# Editing a nanobody against a Rhizobium formyl transferase domain protein

The target is a formyl transferase N-terminal domain-containing protein from Rhizobium sp. Root149.

Target sequence: MPDHIREQARYCIGYHPSLLPLHPGKIAVAEAIAAGDRVTGGTVYHLTDAMDGGPIAFQDWCFIGKGETPADLWRRALGPMGLELLLKTVDHLAAYGFIPAEEQERV

Starting nanobody (VHH), numbered sequentially along the chain: QVQLVESGGGLVQAGGSLRLSCAASGSFFSLTPMGWYRQAPGKQRELVAAINTKGDTAYADSVKGRFTLSRDNAKNTVYLQMNSLKPEDTAVYYCNVKIGGSYWGQGTQVTVSS

In silico complex, binder last:
């Protein structure tokens, strides 16, 4: 998004189906499975010029099932997790007037 | 603001048990993942146990089968039940919550004598 549009909206947030900074990019779910990870997760974060690199608002984790495909993992856990984390983000903004931000550690 | 207070540490003989508590004050505790970490002298802080928002738990290999993490959302408290303690479990134990930043307690000392 252009910077002036982000300023007008006050907050620009996204959801990424990985434990950012791990597995940025379009195939994050498949990458976690291919890496042999036993655990993955989802991250709500602030959009910036750095792809998937903005400050983290909220994050959660889940197990990767034995033999689970990316589509099954998304449907079972990462999709629903994204909805729950986004709702948590909205609730936090309503209750406290801001969205939390923690800079990502370099990987 | 979130404040975390660990308690329940102490000196115990090998094979003994301790129950650590981490009481949290603040909002959204029931929806926030929490974890227990430990740091022995001269070592890096390491993850011991974690609980996600749904209540699933994960453990470091070195403590599996001996430690049990639980959470009481009504009391905003997590517990770490530590059984069959070994001298290598000696460390300062910290609880951690992430809300826009990492929040840590002051830690509680666990010392396991042989």

All structures and outcomes described here come from computational predictions of the binding interface, not from measurements.

## Leu31→Gln

With Leu31→Gln in the binder's CDR1, predicted affinity is essentially unchanged. Leucine packs against target Lys88 and hydrogen-bonds to it through the backbone. Glutamine gives up the packing but keeps the bond, which suggests that the main chain matters more here than the side chain. The starting design remains the best so far.

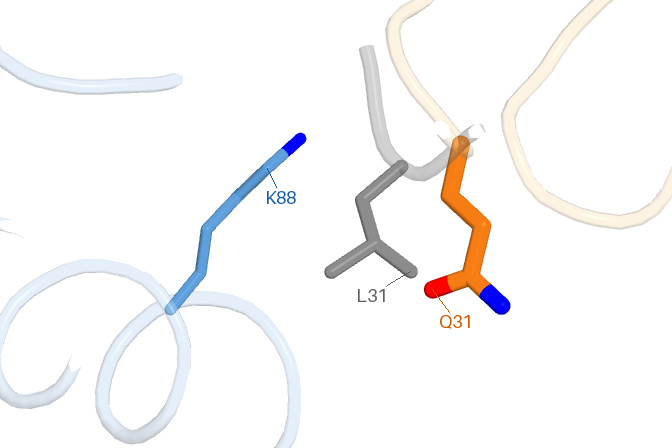
Leu31→Gln beside target Lys88, with the old side chain in gray, the new one in orange and target residues in blue. Here and below, any dashes link polar atoms that lie close in one sampled model; the description keeps to bonds found in a majority of the models.

## Ala58→Asp and Gly100→Asn

This variant combines Ala58→Asp in CDR2 with Gly100→Asn in CDR3, and predicted affinity falls. Alanine rests against target Trp61 and Phe63, whereas aspartate touches only Phe63, and a short carboxylate may suit that aromatic surface poorly. Asn100 finds no stable partner. The pose also shifts: binder Asn52 loses its hydrogen bond to the target's Trp61 backbone, while binder Leu47 and Lys54 reach target Phe63 and Glu84, respectively. Neither edit is kept.

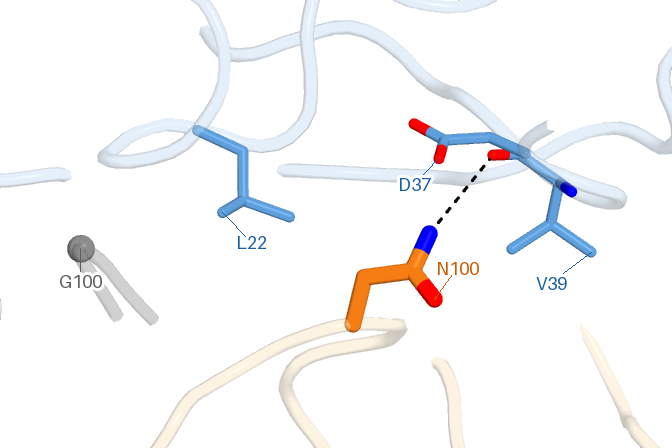
Gly100→Asn near target Leu22, Asp37 and Val39, with the old binder superimposed on the new pose.

## Thr53→Gly

Thr53→Gly, in CDR2, leaves predicted affinity about where it was. Threonine hydrogen-bonds to target Asp60 through both backbone and side chain. Glycine retains only the backbone bond, and binder Leu31 loses its bond to target Lys88. The hydroxyl thus seems dispensable in this design, but removing it brings no gain, and threonine stays.

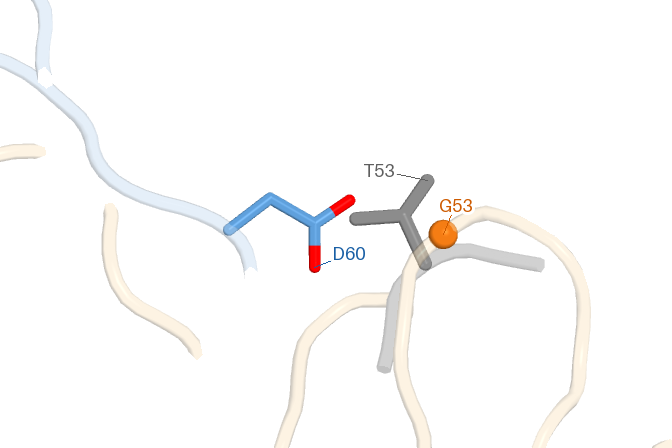
Thr53→Gly beside target Asp60.

## Phe28→Tyr and Asn52→Asp

The variant carrying Phe28→Tyr in CDR1 and Asn52→Asp in CDR2 is predicted to bind much more weakly, and it has no reliable pose. Before the edits, Phe28 lies against target His92 and Tyr96, while Asn52 packs on target Trp61 and hydrogen-bonds to its backbone. Aspartate lacks asparagine's amide donor and brings a negative charge near target Asp60. That is a plausible cause, although the tyrosine may contribute. Both edits are discarded.

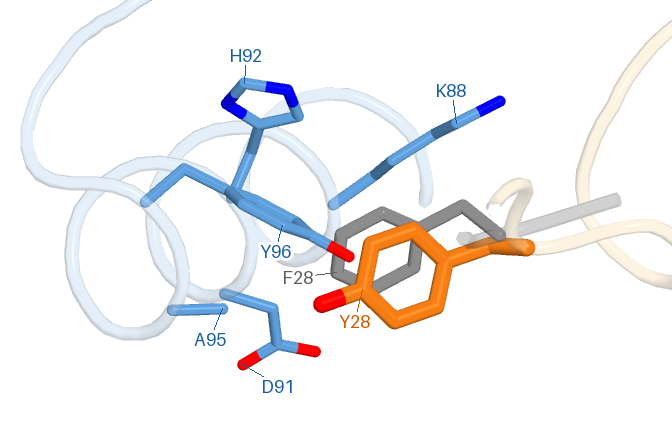
Phe28→Tyr near target Lys88, Asp91, His92, Ala95 and Tyr96, with the variant superimposed on the earlier pose.

## Asn52→Arg and Thr53→Arg

Predicted affinity falls sharply with Asn52→Arg and Thr53→Arg, and the binder cannot be placed with confidence. Arginine might seem a natural partner for target Asp60. However, the original residues are compact and bond at short range to Asp60 and the Trp61 backbone, so two long side chains probably do not fit. The starting design stands.

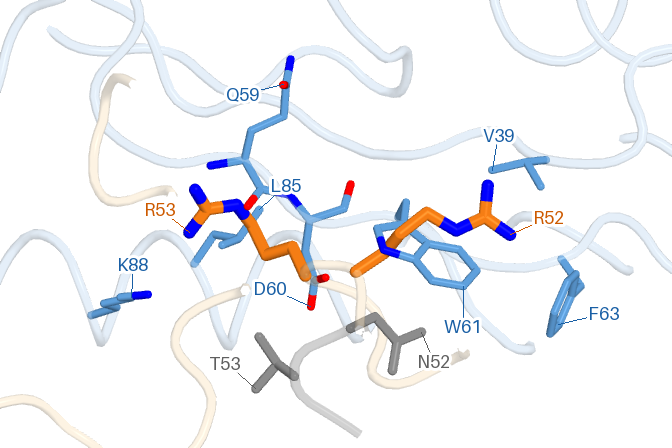
Asn52→Arg and Thr53→Arg near target Gln59, Asp60, Trp61 and Lys88, with the variant superimposed on the earlier pose.

## Pro33→Asn and Lys98→Leu

Pairing Pro33→Asn in CDR1 with Lys98→Leu in CDR3 also lowers predicted affinity greatly, leaving the pose uncertain. Proline packs against target Asp60, whereas Lys98 has no consistent target contact. Losing the rigid ring may loosen CDR1, but an indirect effect of the leucine cannot be excluded. Neither edit is retained.

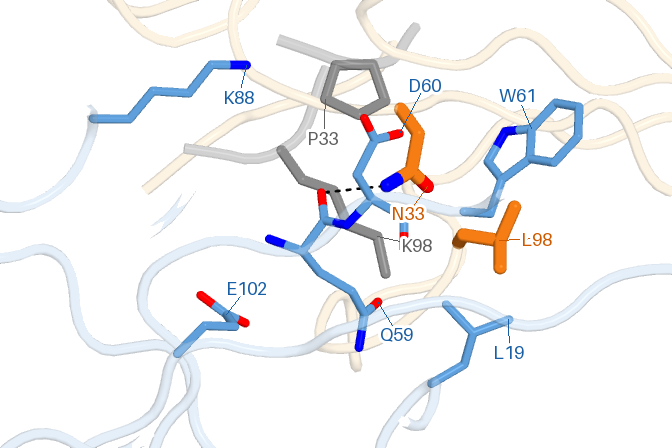
Pro33→Asn and Lys98→Leu, with target Leu19, Gln59, Asp60, Trp61, Lys88 and Glu102.

## Ala58→Lys

With Ala58→Lys alone, the binder is predicted to bind more tightly. Lysine packs against the same target residues as alanine, Trp61 and Phe63, and binder Ala50 loses its packing on Trp61, so the contacts alone do not explain the gain. Lysine's long hydrocarbon stem may cover the rings better, and its positive charge could interact favorably with them. This variant becomes the best design so far.

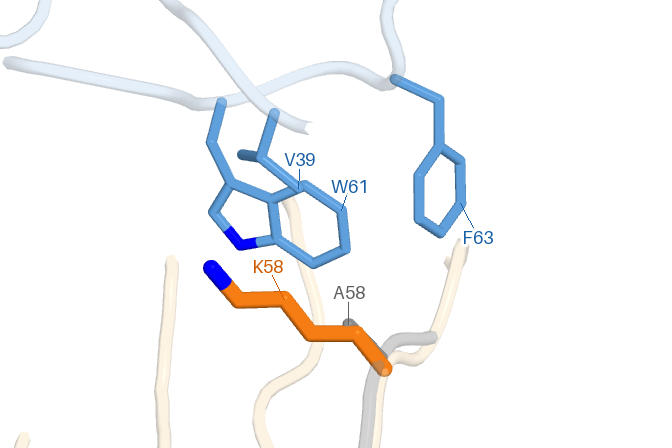
Ala58→Lys beside target Val39, Trp61 and Phe63.

## Phe29→Met and Thr32→Asn

Two CDR1 edits, Phe29→Met and Thr32→Asn, together raise predicted affinity. In the Lys58 design, Thr32 only grazes target Lys88, having hydrogen-bonded to it at the start. Asparagine restores a bond there, and its amide oxygen is a suitable acceptor for lysine. Neither residue at position 29 holds a steady contact, and binder Phe28 leaves target His92. The restored bond is a likely contributor, though it is not tested separately. Both edits are carried forward.

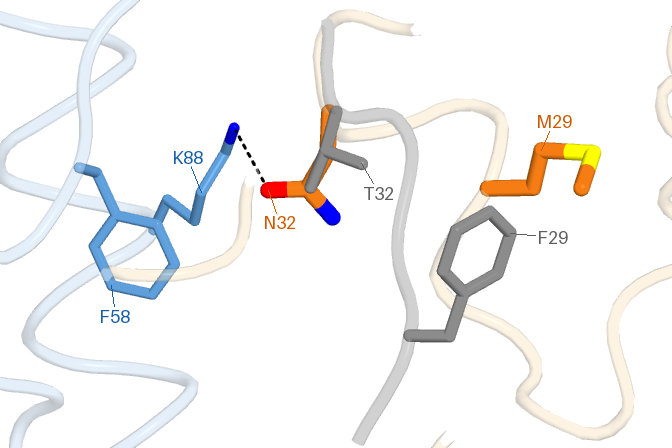
Thr32→Asn and Phe29→Met, with target Phe58 and Lys88.

## Asn52→Ser

Asn52→Ser causes a steep fall in predicted affinity, and no trustworthy pose emerges. Serine is small and polar, but it is probably too short both to reach the backbone of target Trp61 and to pack against that residue. As a single edit, it points to a need for asparagine's particular length and amide group. Asn52 stays.

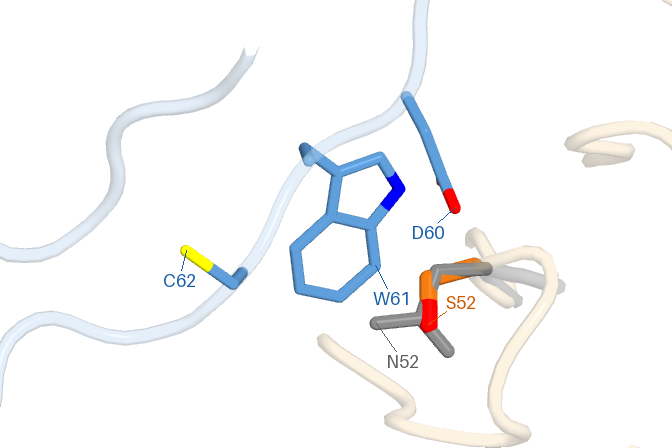
Asn52→Ser beside target Asp60, Trp61 and Cys62.

## Pro33→Ala and Ile51→Phe

When Pro33→Ala is combined with Ile51→Phe in CDR2, the binder is predicted to bind far more weakly. Alanine loses proline's contact with target Asp60. Position 51, previously only brushing target Trp61, gains a backbone hydrogen bond to it, but binder Lys58 comes off target Phe63. The new bond apparently cannot make up for the disturbance, and the pair is dropped.

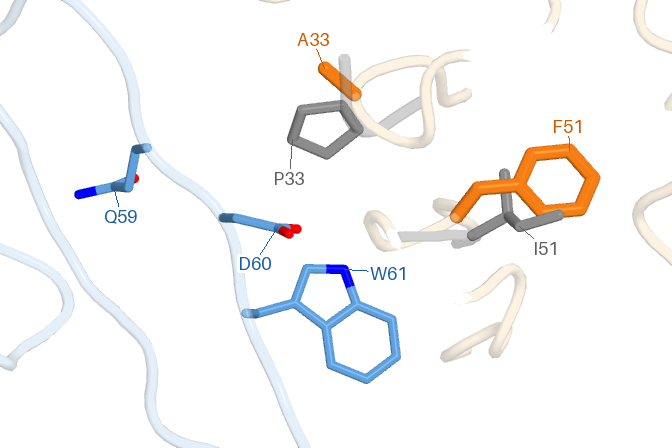
Pro33→Ala and Ile51→Phe near target Gln59, Asp60 and Trp61.

## Pro33→His

On its own, Pro33→His lowers predicted affinity sharply. Histidine trades proline's packing on target Asp60 for a hydrogen bond to target Trp61. Meanwhile, binder Thr53 stops packing on Asp60 and binder Lys58 leaves target Phe63. Proline's compact, rigid ring seems to let CDR2 sit snugly, which may be worth more than an added bond. Proline is retained.

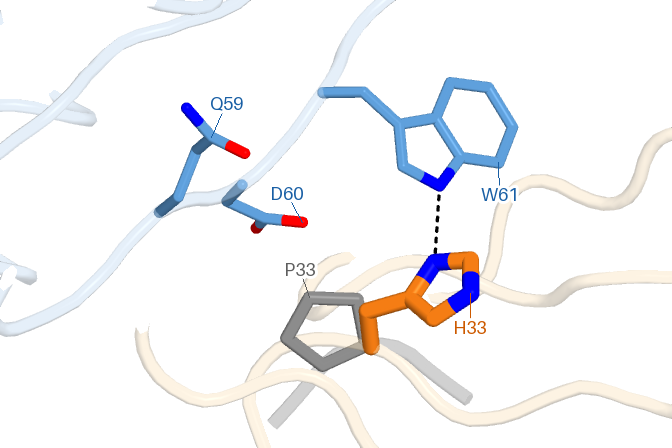
Pro33→His beside target Gln59, Asp60 and Trp61.

## Leu31→Asp and Asn52→Ile

For Leu31→Asp with Asn52→Ile, predicted affinity is much lower and the binding mode is unresolved. Aspartate could in principle pair with target Lys88, which Leu31 holds through its backbone. Isoleucine, however, has no polar side-chain group to bond with the target's Trp61 backbone. The serine variant makes position 52 the likelier cause, without clearing the aspartate. Both edits are set aside.

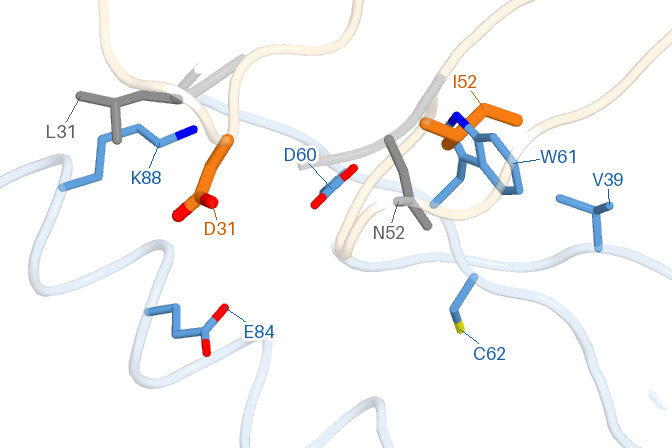
Asn52→Ile and Leu31→Asp near target Asp60, Trp61, Glu84 and Lys88, with the variant superimposed on the earlier pose.

## Phe28→Ile and Lys54→His

Predicted affinity rises with Phe28→Ile in CDR1 and Lys54→His in CDR2. Histidine hydrogen-bonds to target Glu84, where the more flexible lysine had no lasting contact. Isoleucine makes only slight contact with target Tyr96, on which phenylalanine packed, but binder Met29 now settles against target Asp91 and His92. The smaller residue at 28 may make room for Met29, though either edit could account for the gain. The variant is now the best design so far.

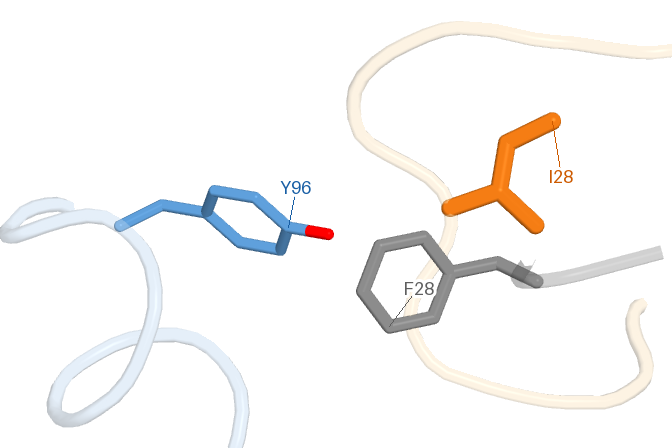
Phe28→Ile beside target Tyr96.

## Gly100→Tyr

Gly100→Tyr in CDR3 is predicted to bind much more weakly. In the best design so far, this glycine forms a main-chain hydrogen bond with the backbone of target Ala57. Tyrosine instead packs against target Phe98 and Pro100, and binder Met29 loses target Asp91, His92 and Tyr96. A side chain here probably prevents the close backbone approach and displaces the binder. Glycine is kept.

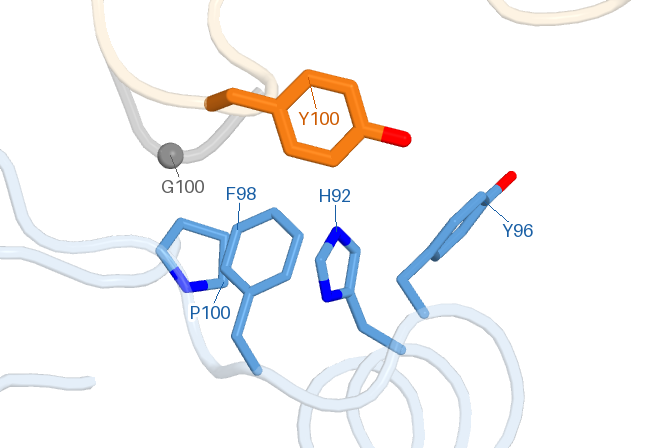
Gly100→Tyr near target His92, Tyr96, Phe98 and Pro100, with the old binder superimposed on the new pose.

## Thr53→Val and Gly101→Thr

A large fall in predicted affinity follows Thr53→Val together with Gly101→Thr in CDR3. Valine keeps the backbone bond and packing with target Asp60 but loses the side-chain bond. Position 101 only skims target Glu102 in either form. In CDR1, Ser27 leaves target Tyr96, and Met29 leaves target Asp91 and His92. Since glycine was tolerated at 53, the missing hydroxyl is unlikely to be the whole explanation. A nonpolar group against the carboxylate, or a stiffer CDR3, may be responsible. Neither edit is adopted.

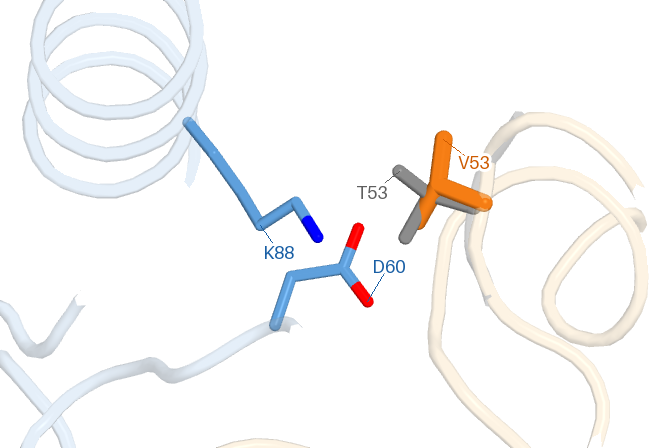
Thr53→Val beside target Asp60 and Lys88.

## Pro33→Tyr and Ala50→Ile

The variant with Pro33→Tyr and the CDR2 edit Ala50→Ile has far lower predicted affinity. Both larger side chains pack against target Trp61, and binder Ser30, Lys58 and Gly100 gain contacts with target Lys88, Val39 and Glu102, respectively. Yet positions 33 and 53 no longer pack on target Asp60, and binder Met29 loses target Asp91 and His92. The added bulk seems to reseat the binder less favorably despite the new contacts, and the pair is not kept.

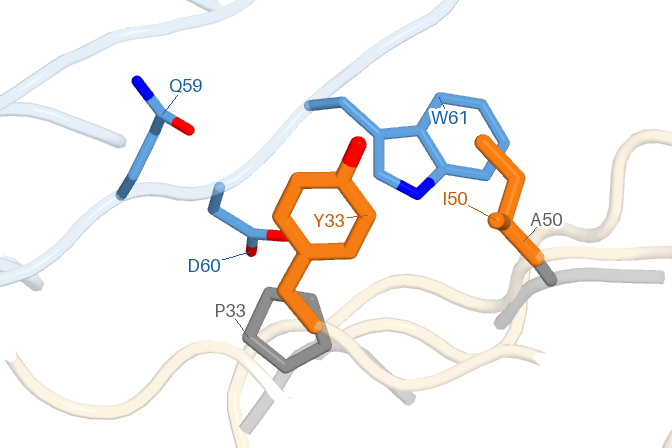
Pro33→Tyr and Ala50→Ile near target Gln59, Asp60 and Trp61.

## Pro33→Tyr

Without the accompanying isoleucine, Pro33→Tyr is still predicted to bind far more weakly, this time with no dependable pose. The tyrosine is therefore enough to produce a large loss. Like histidine, it probably cannot reproduce proline's fit against target Asp60 or its restraint of the loop. The best design so far is unchanged.

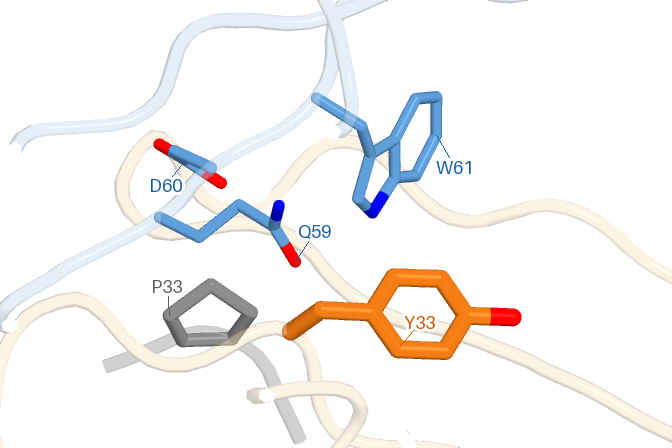
Pro33→Tyr beside target Gln59, Asp60 and Trp61.

## Thr53→Arg and Gly101→Arg

With Thr53→Arg and Gly101→Arg, predicted affinity drops steeply and the pose is again in doubt. Both positions lie near acidic target residues, Asp60 and Glu102 respectively, but opposite charge is evidently not sufficient. Arginine may be too large for threonine's close fit, and it could be repelled by target Lys88. Because Arg53 appears only in paired edits, its own share is uncertain. Both edits are discarded.

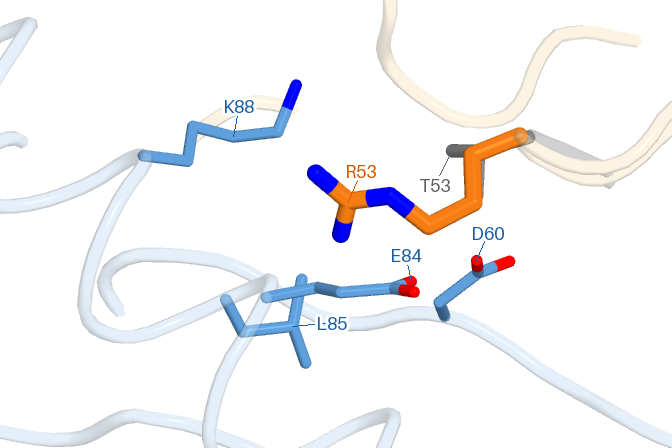
Thr53→Arg near target Asp60, Glu84, Leu85 and Lys88.

## The final design

The best design overall carries Phe28→Ile, Phe29→Met, Thr32→Asn, Lys54→His and Ala58→Lys. It is predicted to bind far more tightly than the starting nanobody, and its interface is modelled with confidence.

Final sequence: QVQLVESGGGLVQAGGSLRLSCAASGSIMSLNPMGWYRQAPGKQRELVAAINTHGDTKYADSVKGRFTLSRDNAKNTVYLQMNSLKPEDTAVYYCNVKIGGSYWGQGTQVTVSS

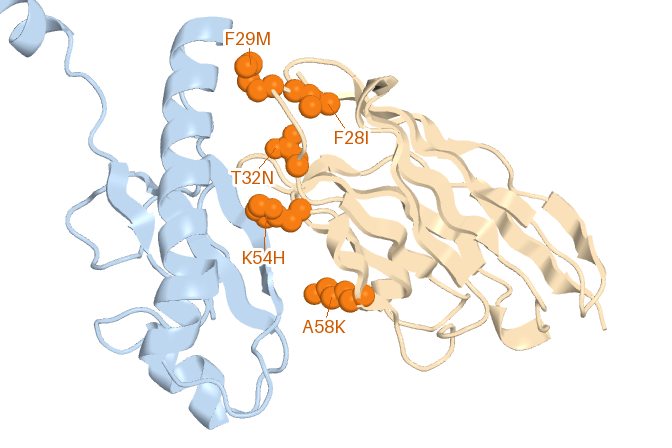
The final complex, with the target in pale blue, the binder in pale orange and the side chains that differ from the start as orange spheres.

## What the predictions favor against this target

Along the target strand from Ala57 to Phe63, the predictions favor compact residues that fit closely. Binder Pro33 packs on Asp60, Thr53 hydrogen-bonds to it, and Asn52 bonds to the Trp61 backbone. Every variant that replaces Pro33 or Asn52 has much lower predicted affinity, whereas position 53 tolerates glycine. The target's Trp61 and Phe63 rings favor a long lysine at binder position 58, with Asp56 packing alongside. In CDR3, Ile99 packs against target Phe58 and Pro100, and glycine at binder position 100 permits a backbone bond to target Ala57.

On the target's helical face, the favored design offers polar partners to the charged residues: His54 for Glu84, and Asn32 and the Leu31 backbone for Lys88. Binder Met29 supplies a flexible, nonpolar side chain across target Asp91, His92, Ala95 and Tyr96, with Ser27 also resting on Tyr96. The edits at 29, 32 and 54 are supported only as members of pairs.

The predictions argue against replacing Pro33 or Asn52, adding bulk at binder position 100, or introducing arginines merely because acidic residues are nearby. They also disfavor gaining a new contact at the expense of the fit around target Asp60 or of Met29's place on the helix.